Client: My target is a tetratricopeptide repeat protein from Chromatiaceae: MPPAVAALAKRAEQQRQSGDAGGAAATLERALRIQPQEAYLWNRLARVRLEQGMSESASKLATRSNTLTGDQPALKRNNWEIIATARRQAGDLQGALEAERKAGGG

My starting binder is a nanobody: QVQLQESGGGLVQPGGSLRLSCAASGSISNILQLGWYRQAPGKQREPVAISARFNPPSYAEPVKGRFTISRDNAQNKVYLQMNSLKPEDTAVYYCWLQPLYTLSESWGQGTQVTVSS

Where do they meet?

Consultant: On a mostly helical target surface, with charged R16, R47, E51, R88 and E100 alongside hydrophobic L50, I82, L93 and L97. Numbering is sequential along each chain, not an antibody scheme. Structures and outcomes alike are computed, with no lab measurement behind them.

Client: Each step mutates the running best, initially the starting binder. In CDR2, F54 lies against target E51, Q52 and G53, and S58 against target L93. Good or bad for binding: F54Y with S58D?

Consultant: Very bad, as predicted, with no credible complex. A charge beside leucine may be costly, but the mutations cannot be separated.

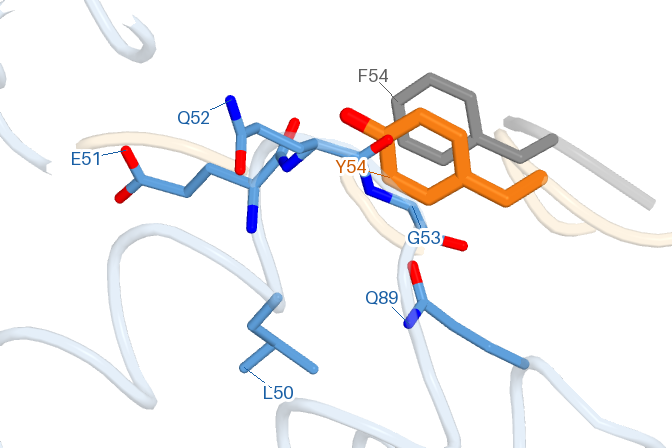
F54Y overlaid on the earlier pose near target E51, Q52 and G53, with the old side chain gray, the new orange and target residues blue. These views use one predicted model apiece and draw its polar contacts as dashes; the discussion ignores those that don't recur across predictions.

Client: T102 in CDR3 grazes target R47. Would T102E leave binding any different?

Consultant: Essentially no different, by prediction. E102 hydrogen-bonds to R47 through its backbone, which needs no glutamate, and forms no salt bridge.

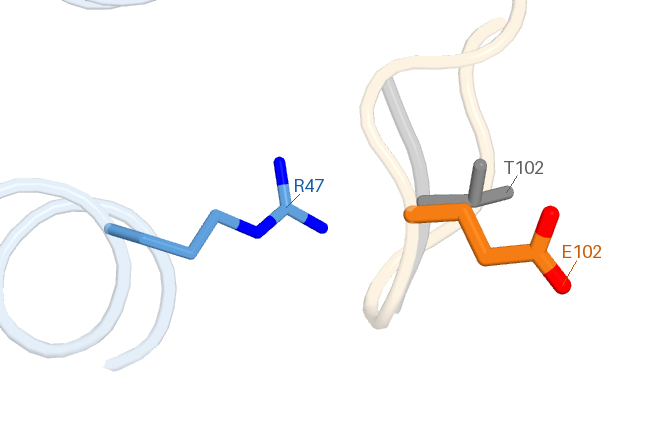
T102E beside target R47.

Client: L32 in CDR1 brushes target L50, T85 and Q89, I50 in CDR2 meets target L93, and W96 in CDR3 meets target R88. My colleague thinks L32V, I50V and W96L together bind more poorly. True?

Consultant: Yes, predicted binding is far poorer, without a reliable pose. Shrinking all three may hollow out the interface.

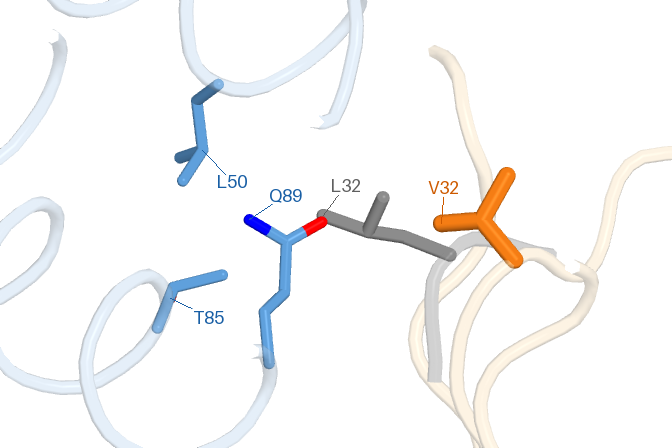
L32V overlaid on the earlier pose near target L50, T85 and Q89.

Client: F54 rests on target E51, Q52 and G53, while L100 in CDR3 skims target R47 and E51. Where does F54T with L100R stand?

Consultant: Ahead in predicted binding, becoming the running best. T54 keeps the G53 contact and R100's backbone bonds to R47. Binder L32 settles against target L50, and binder Y101 against target Q17. Arginine plausibly suits the nearby acidic E51, though either mutation could be responsible.

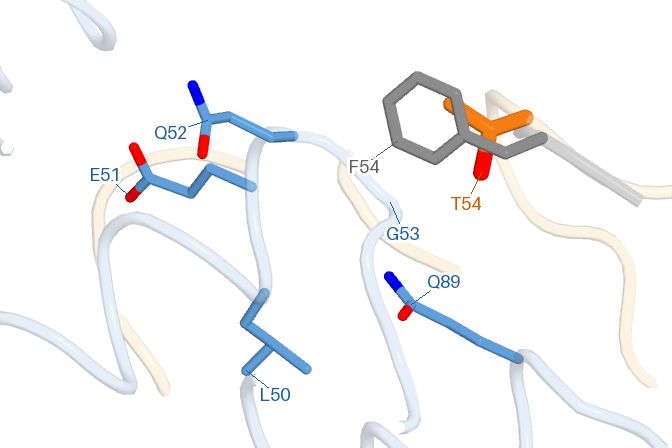
F54T near target E51, Q52 and G53.

Client: S58 sits against target L93. What's S58E alone likely to do?

Consultant: Likely diminish binding greatly; no convincing complex is predicted. A carboxylate there probably sheds water without gaining a partner, which could also explain the S58D result.

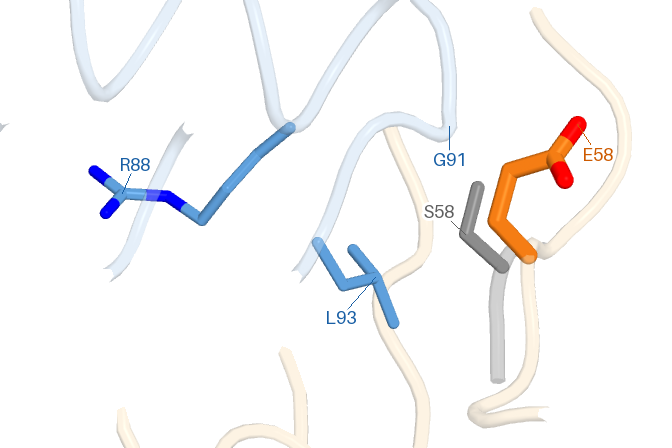
S58E near target R88, G91 and L93.

Client: L32 now leans on target L50 and T85. What consequence does L32A have?

Consultant: Predicted binding hardly changes. Alanine loses steady contact, and others shift: binder N55 bonds to target Q89's backbone, while binder L103 leaves target I82. Gains may offset losses.

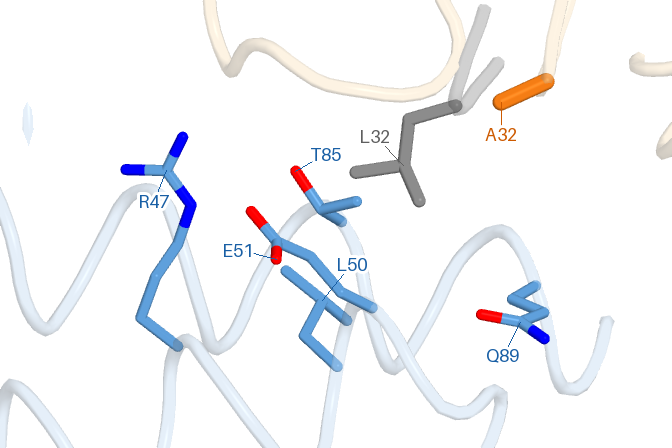
L32A near target L50, T85 and Q89.

Client: T54 touches target G53. Good or bad: T54I?

Consultant: Neither, as modelled. Isoleucine only grazes Q52 and G53, and binder L32 leaves target L50. The extra hydrophobic bulk apparently finds little to fill.

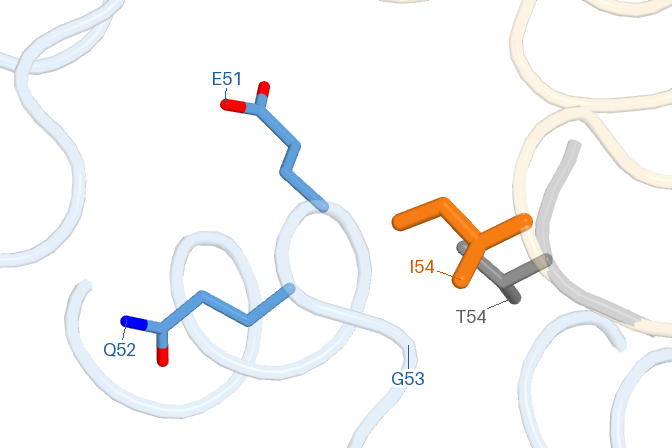
T54I near target Q52 and G53.

Client: Q33 in CDR1 hydrogen-bonds to target R88 and T85's backbone, and S58 meets target L93. Would Q33R with S58L change binding?

Consultant: Yes, it is predicted to be far weaker, with no dependable pose. Arginine could disrupt those bonds and repel R88, but leucine might also crowd its spot.

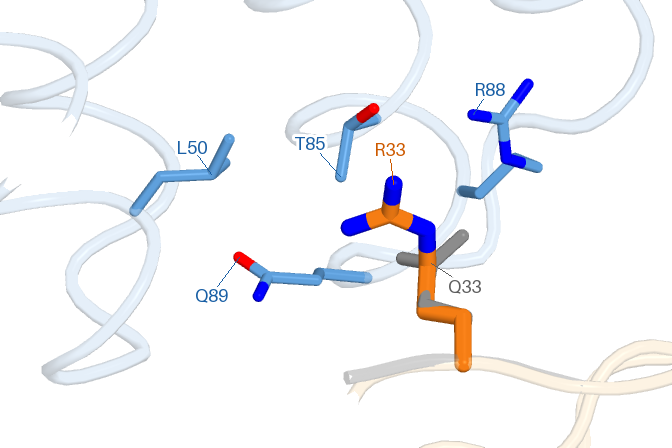
Q33R overlaid on the earlier pose near target T85, R88 and Q89.

Client: S58 contacts target L93, and the backbones of R100 and T102 bond to target R47. Is my colleague right that S58V, R100L and T102S together bind more poorly?

Consultant: No, predicted binding is comparable. V58 covers target G91 and L93, L100 rests on target E51, and both backbone bonds to R47 disappear. Opposing effects may cancel.

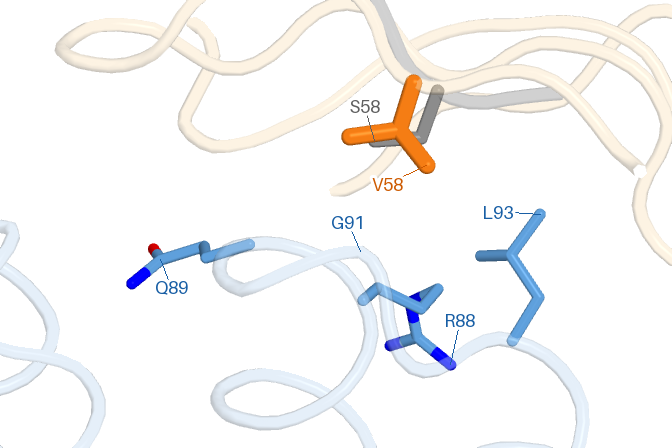
S58V near target G91 and L93.

Client: Where does S58V alone stand, replacing that serine against target L93?

Consultant: Ahead in the predictions, making it the running best. Valine again covers G91 and L93, and a compact nonpolar group seems to suit that patch. This suggests R100L and T102S jointly masked its benefit.

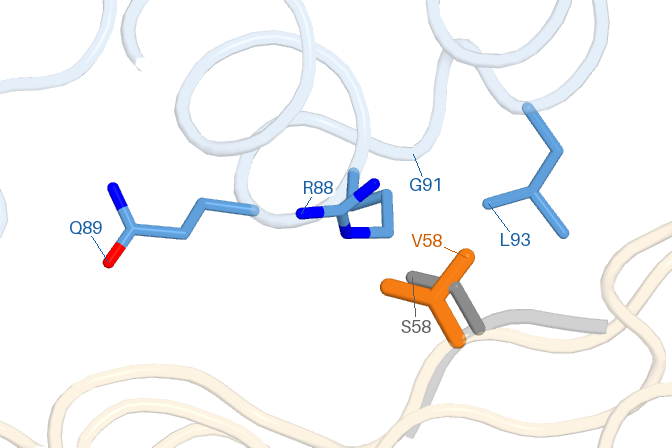
S58V among target R88, Q89, G91 and L93.

Client: R53 in CDR2 bonds to target E51's backbone, and R100's backbone to target R47. What's R53L with R100L likely to do?

Consultant: Likely diminish binding, the prediction says. L53 loses steady contact, although L100 keeps the backbone bond. Removing positive charge near E51 may be the cost.

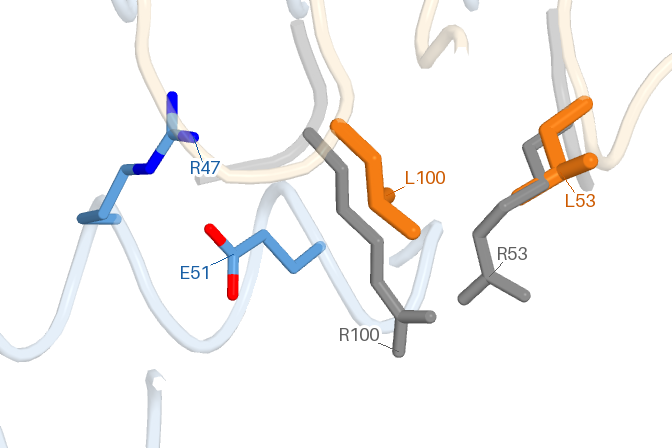
R53L and R100L near target R47 and E51.

Client: Q33 bonds to target T85 and R88, V58 covers target G91 and L93, and L103 in CDR3 lies on target R47, E81 and I82. What consequence do Q33N, V58E and L103Q have?

Consultant: Predicted binding becomes far weaker, and the pose is uncertain. Glutamate at 58 was already damaging alone, so the other mutations cannot be judged.

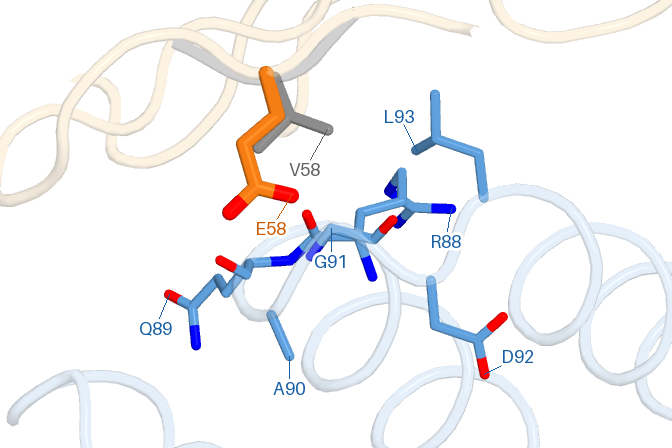
V58E overlaid on the earlier pose near target G91, D92 and L93.

Client: N55 in CDR2 brushes target G53 and Q89. The backbones of Y101 and T102 bond to target R16 and R47, respectively. Good or bad: N55L, Y101Q and T102W?

Consultant: Bad, as predicted. L55 meets Q89 and W102 spreads over target R47, L50 and I82, but both backbone bonds vanish. Binder framework residues Y37 and Q44 also lose packing on target E100 and a bond to target R101, respectively. The added bulk may displace the nanobody.

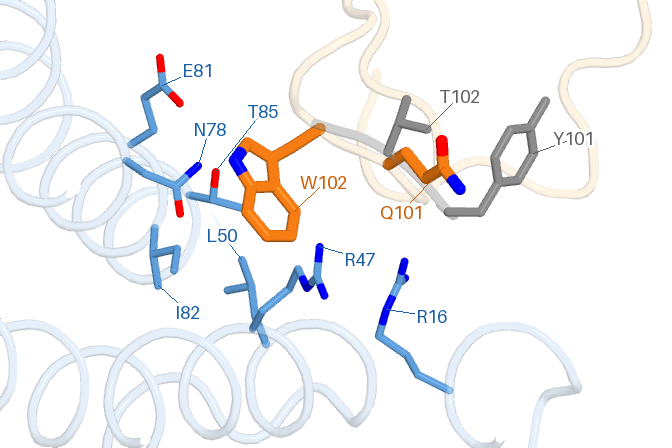
Y101Q and T102W near target R16, R47, L50 and I82, with the old binder overlaid on the new pose.

Client: A52 in CDR2 grazes target Q89, and T54 skims target E51, G53 and Q89. Would A52T with T54V change binding?

Consultant: Not appreciably, by prediction. T52 presses against Q89 and binder N55 bonds to its backbone, while V54 just reaches G53. These contacts apparently add little.

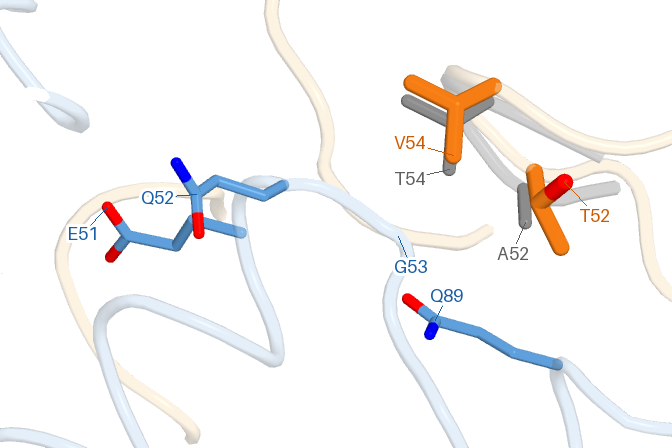
A52T and T54V near target G53 and Q89.

Client: N30 in CDR1 has no steady contact, T54 skims target E51, G53 and Q89, and Y101's backbone bonds to target R16. My colleague expects N30D, T54V and Y101S together to bind more poorly. Your opinion?

Consultant: No, predicted binding is stronger, and this becomes the running best. D30 stays clear, V54 touches lightly, and S101 keeps the backbone bond. Binder R100 gains bonds to R16, though binder T102 loses its bond to target R47. Serine may make room for R100, but no mutation is isolated.

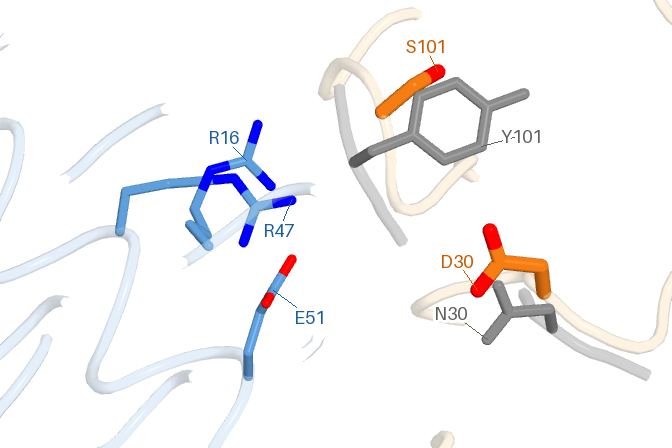
N30D and Y101S, with target R16, R47 and E51.

Client: N55 now bonds to target G53's backbone and rests on target Q89, while T102 has no steady contact. Where does N55A with T102S stand?

Consultant: Level in predicted binding. A55 only brushes Q89, S102 stays clear, and binder V54 settles on G53. The asparagine's bond looks dispensable.

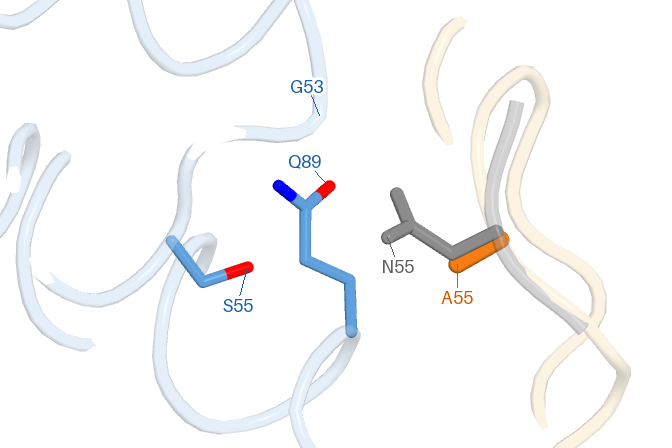
N55A near target G53 and Q89.

Client: N55 has those same contacts, P56 in CDR2 has no steady ones, and S101's backbone bonds to target R16. What are N55A, P56G and S101F likely to do?

Consultant: Likely diminish binding, as modelled. F101 keeps its backbone bond and lies on target R16 and Q17, but binder R100 loses its bonds to R16. N55A seemed tolerated before, so suspicion falls on the ring or on glycine loosening CDR2.

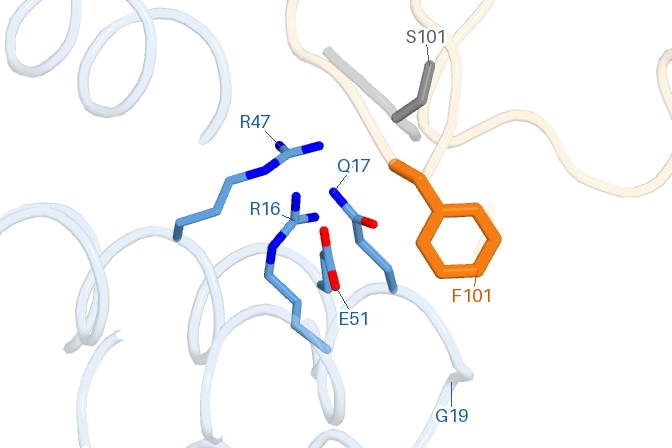
S101F near target R16 and Q17.

Client: P57 in CDR2 has no steady contact, and S101 bonds to target R16 as before. What consequence does P57D with S101F have?

Consultant: Predicted binding becomes weaker. D57 stays clear, F101 meets target Q17, and R100 again loses its bonds to R16. That repetition suggests a ring at 101 hinders its neighbor, although both variants also lose a proline.

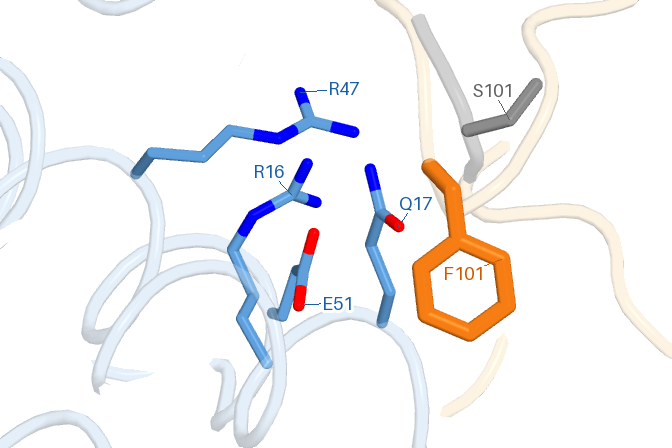
S101F near target R16, Q17, R47 and E51.

Client: Which design is best overall?

Consultant: The one carrying N30D, F54V, S58V, L100R and Y101S, with a confident modelled interface and far stronger predicted binding than the start: QVQLQESGGGLVQPGGSLRLSCAASGSISDILQLGWYRQAPGKQREPVAISARVNPPVYAEPVKGRFTISRDNAQNKVYLQMNSLKPEDTAVYYCWLQPRSTLSESWGQGTQVTVSS

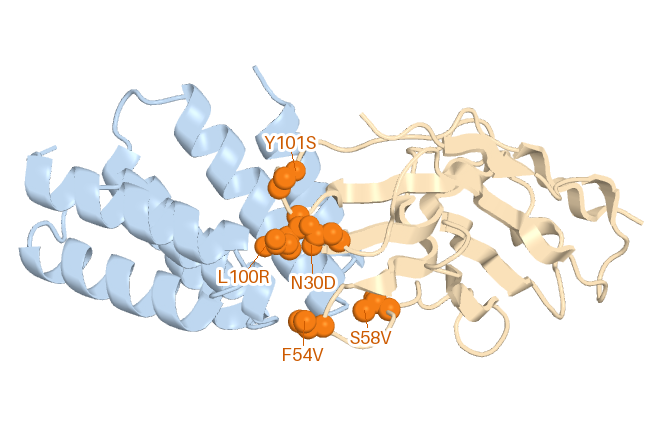
The final complex, target pale blue and binder pale orange, with side chains that differ from the start as orange spheres.

Client: So what does this target want?

Consultant: The predictions favor valine at binder position 58, against target G91 and L93, the only gain traced to a single mutation. They also favor arginine at 100, which in the final model forms a salt bridge with target E51 and bonds to target R16, Q17 and R47, with a small serine beside it at 101.

Keep binder Q33 and Q98 bonding to target T85, Y37 bonding to target R88 and E100, I50 and W96 against R88, P47 on target L93 and L97, and L103 on target I82, though none is tested alone. Binder positions 32, 54 and 55 appear more forgiving.

Avoid acidic residues at 58 above all. On evidence from combined mutations, also be wary of a ring at 101, tryptophan at 102, removing the arginines at 53 and 100, or shrinking the hydrophobic side chains at 32, 50 and 96 together.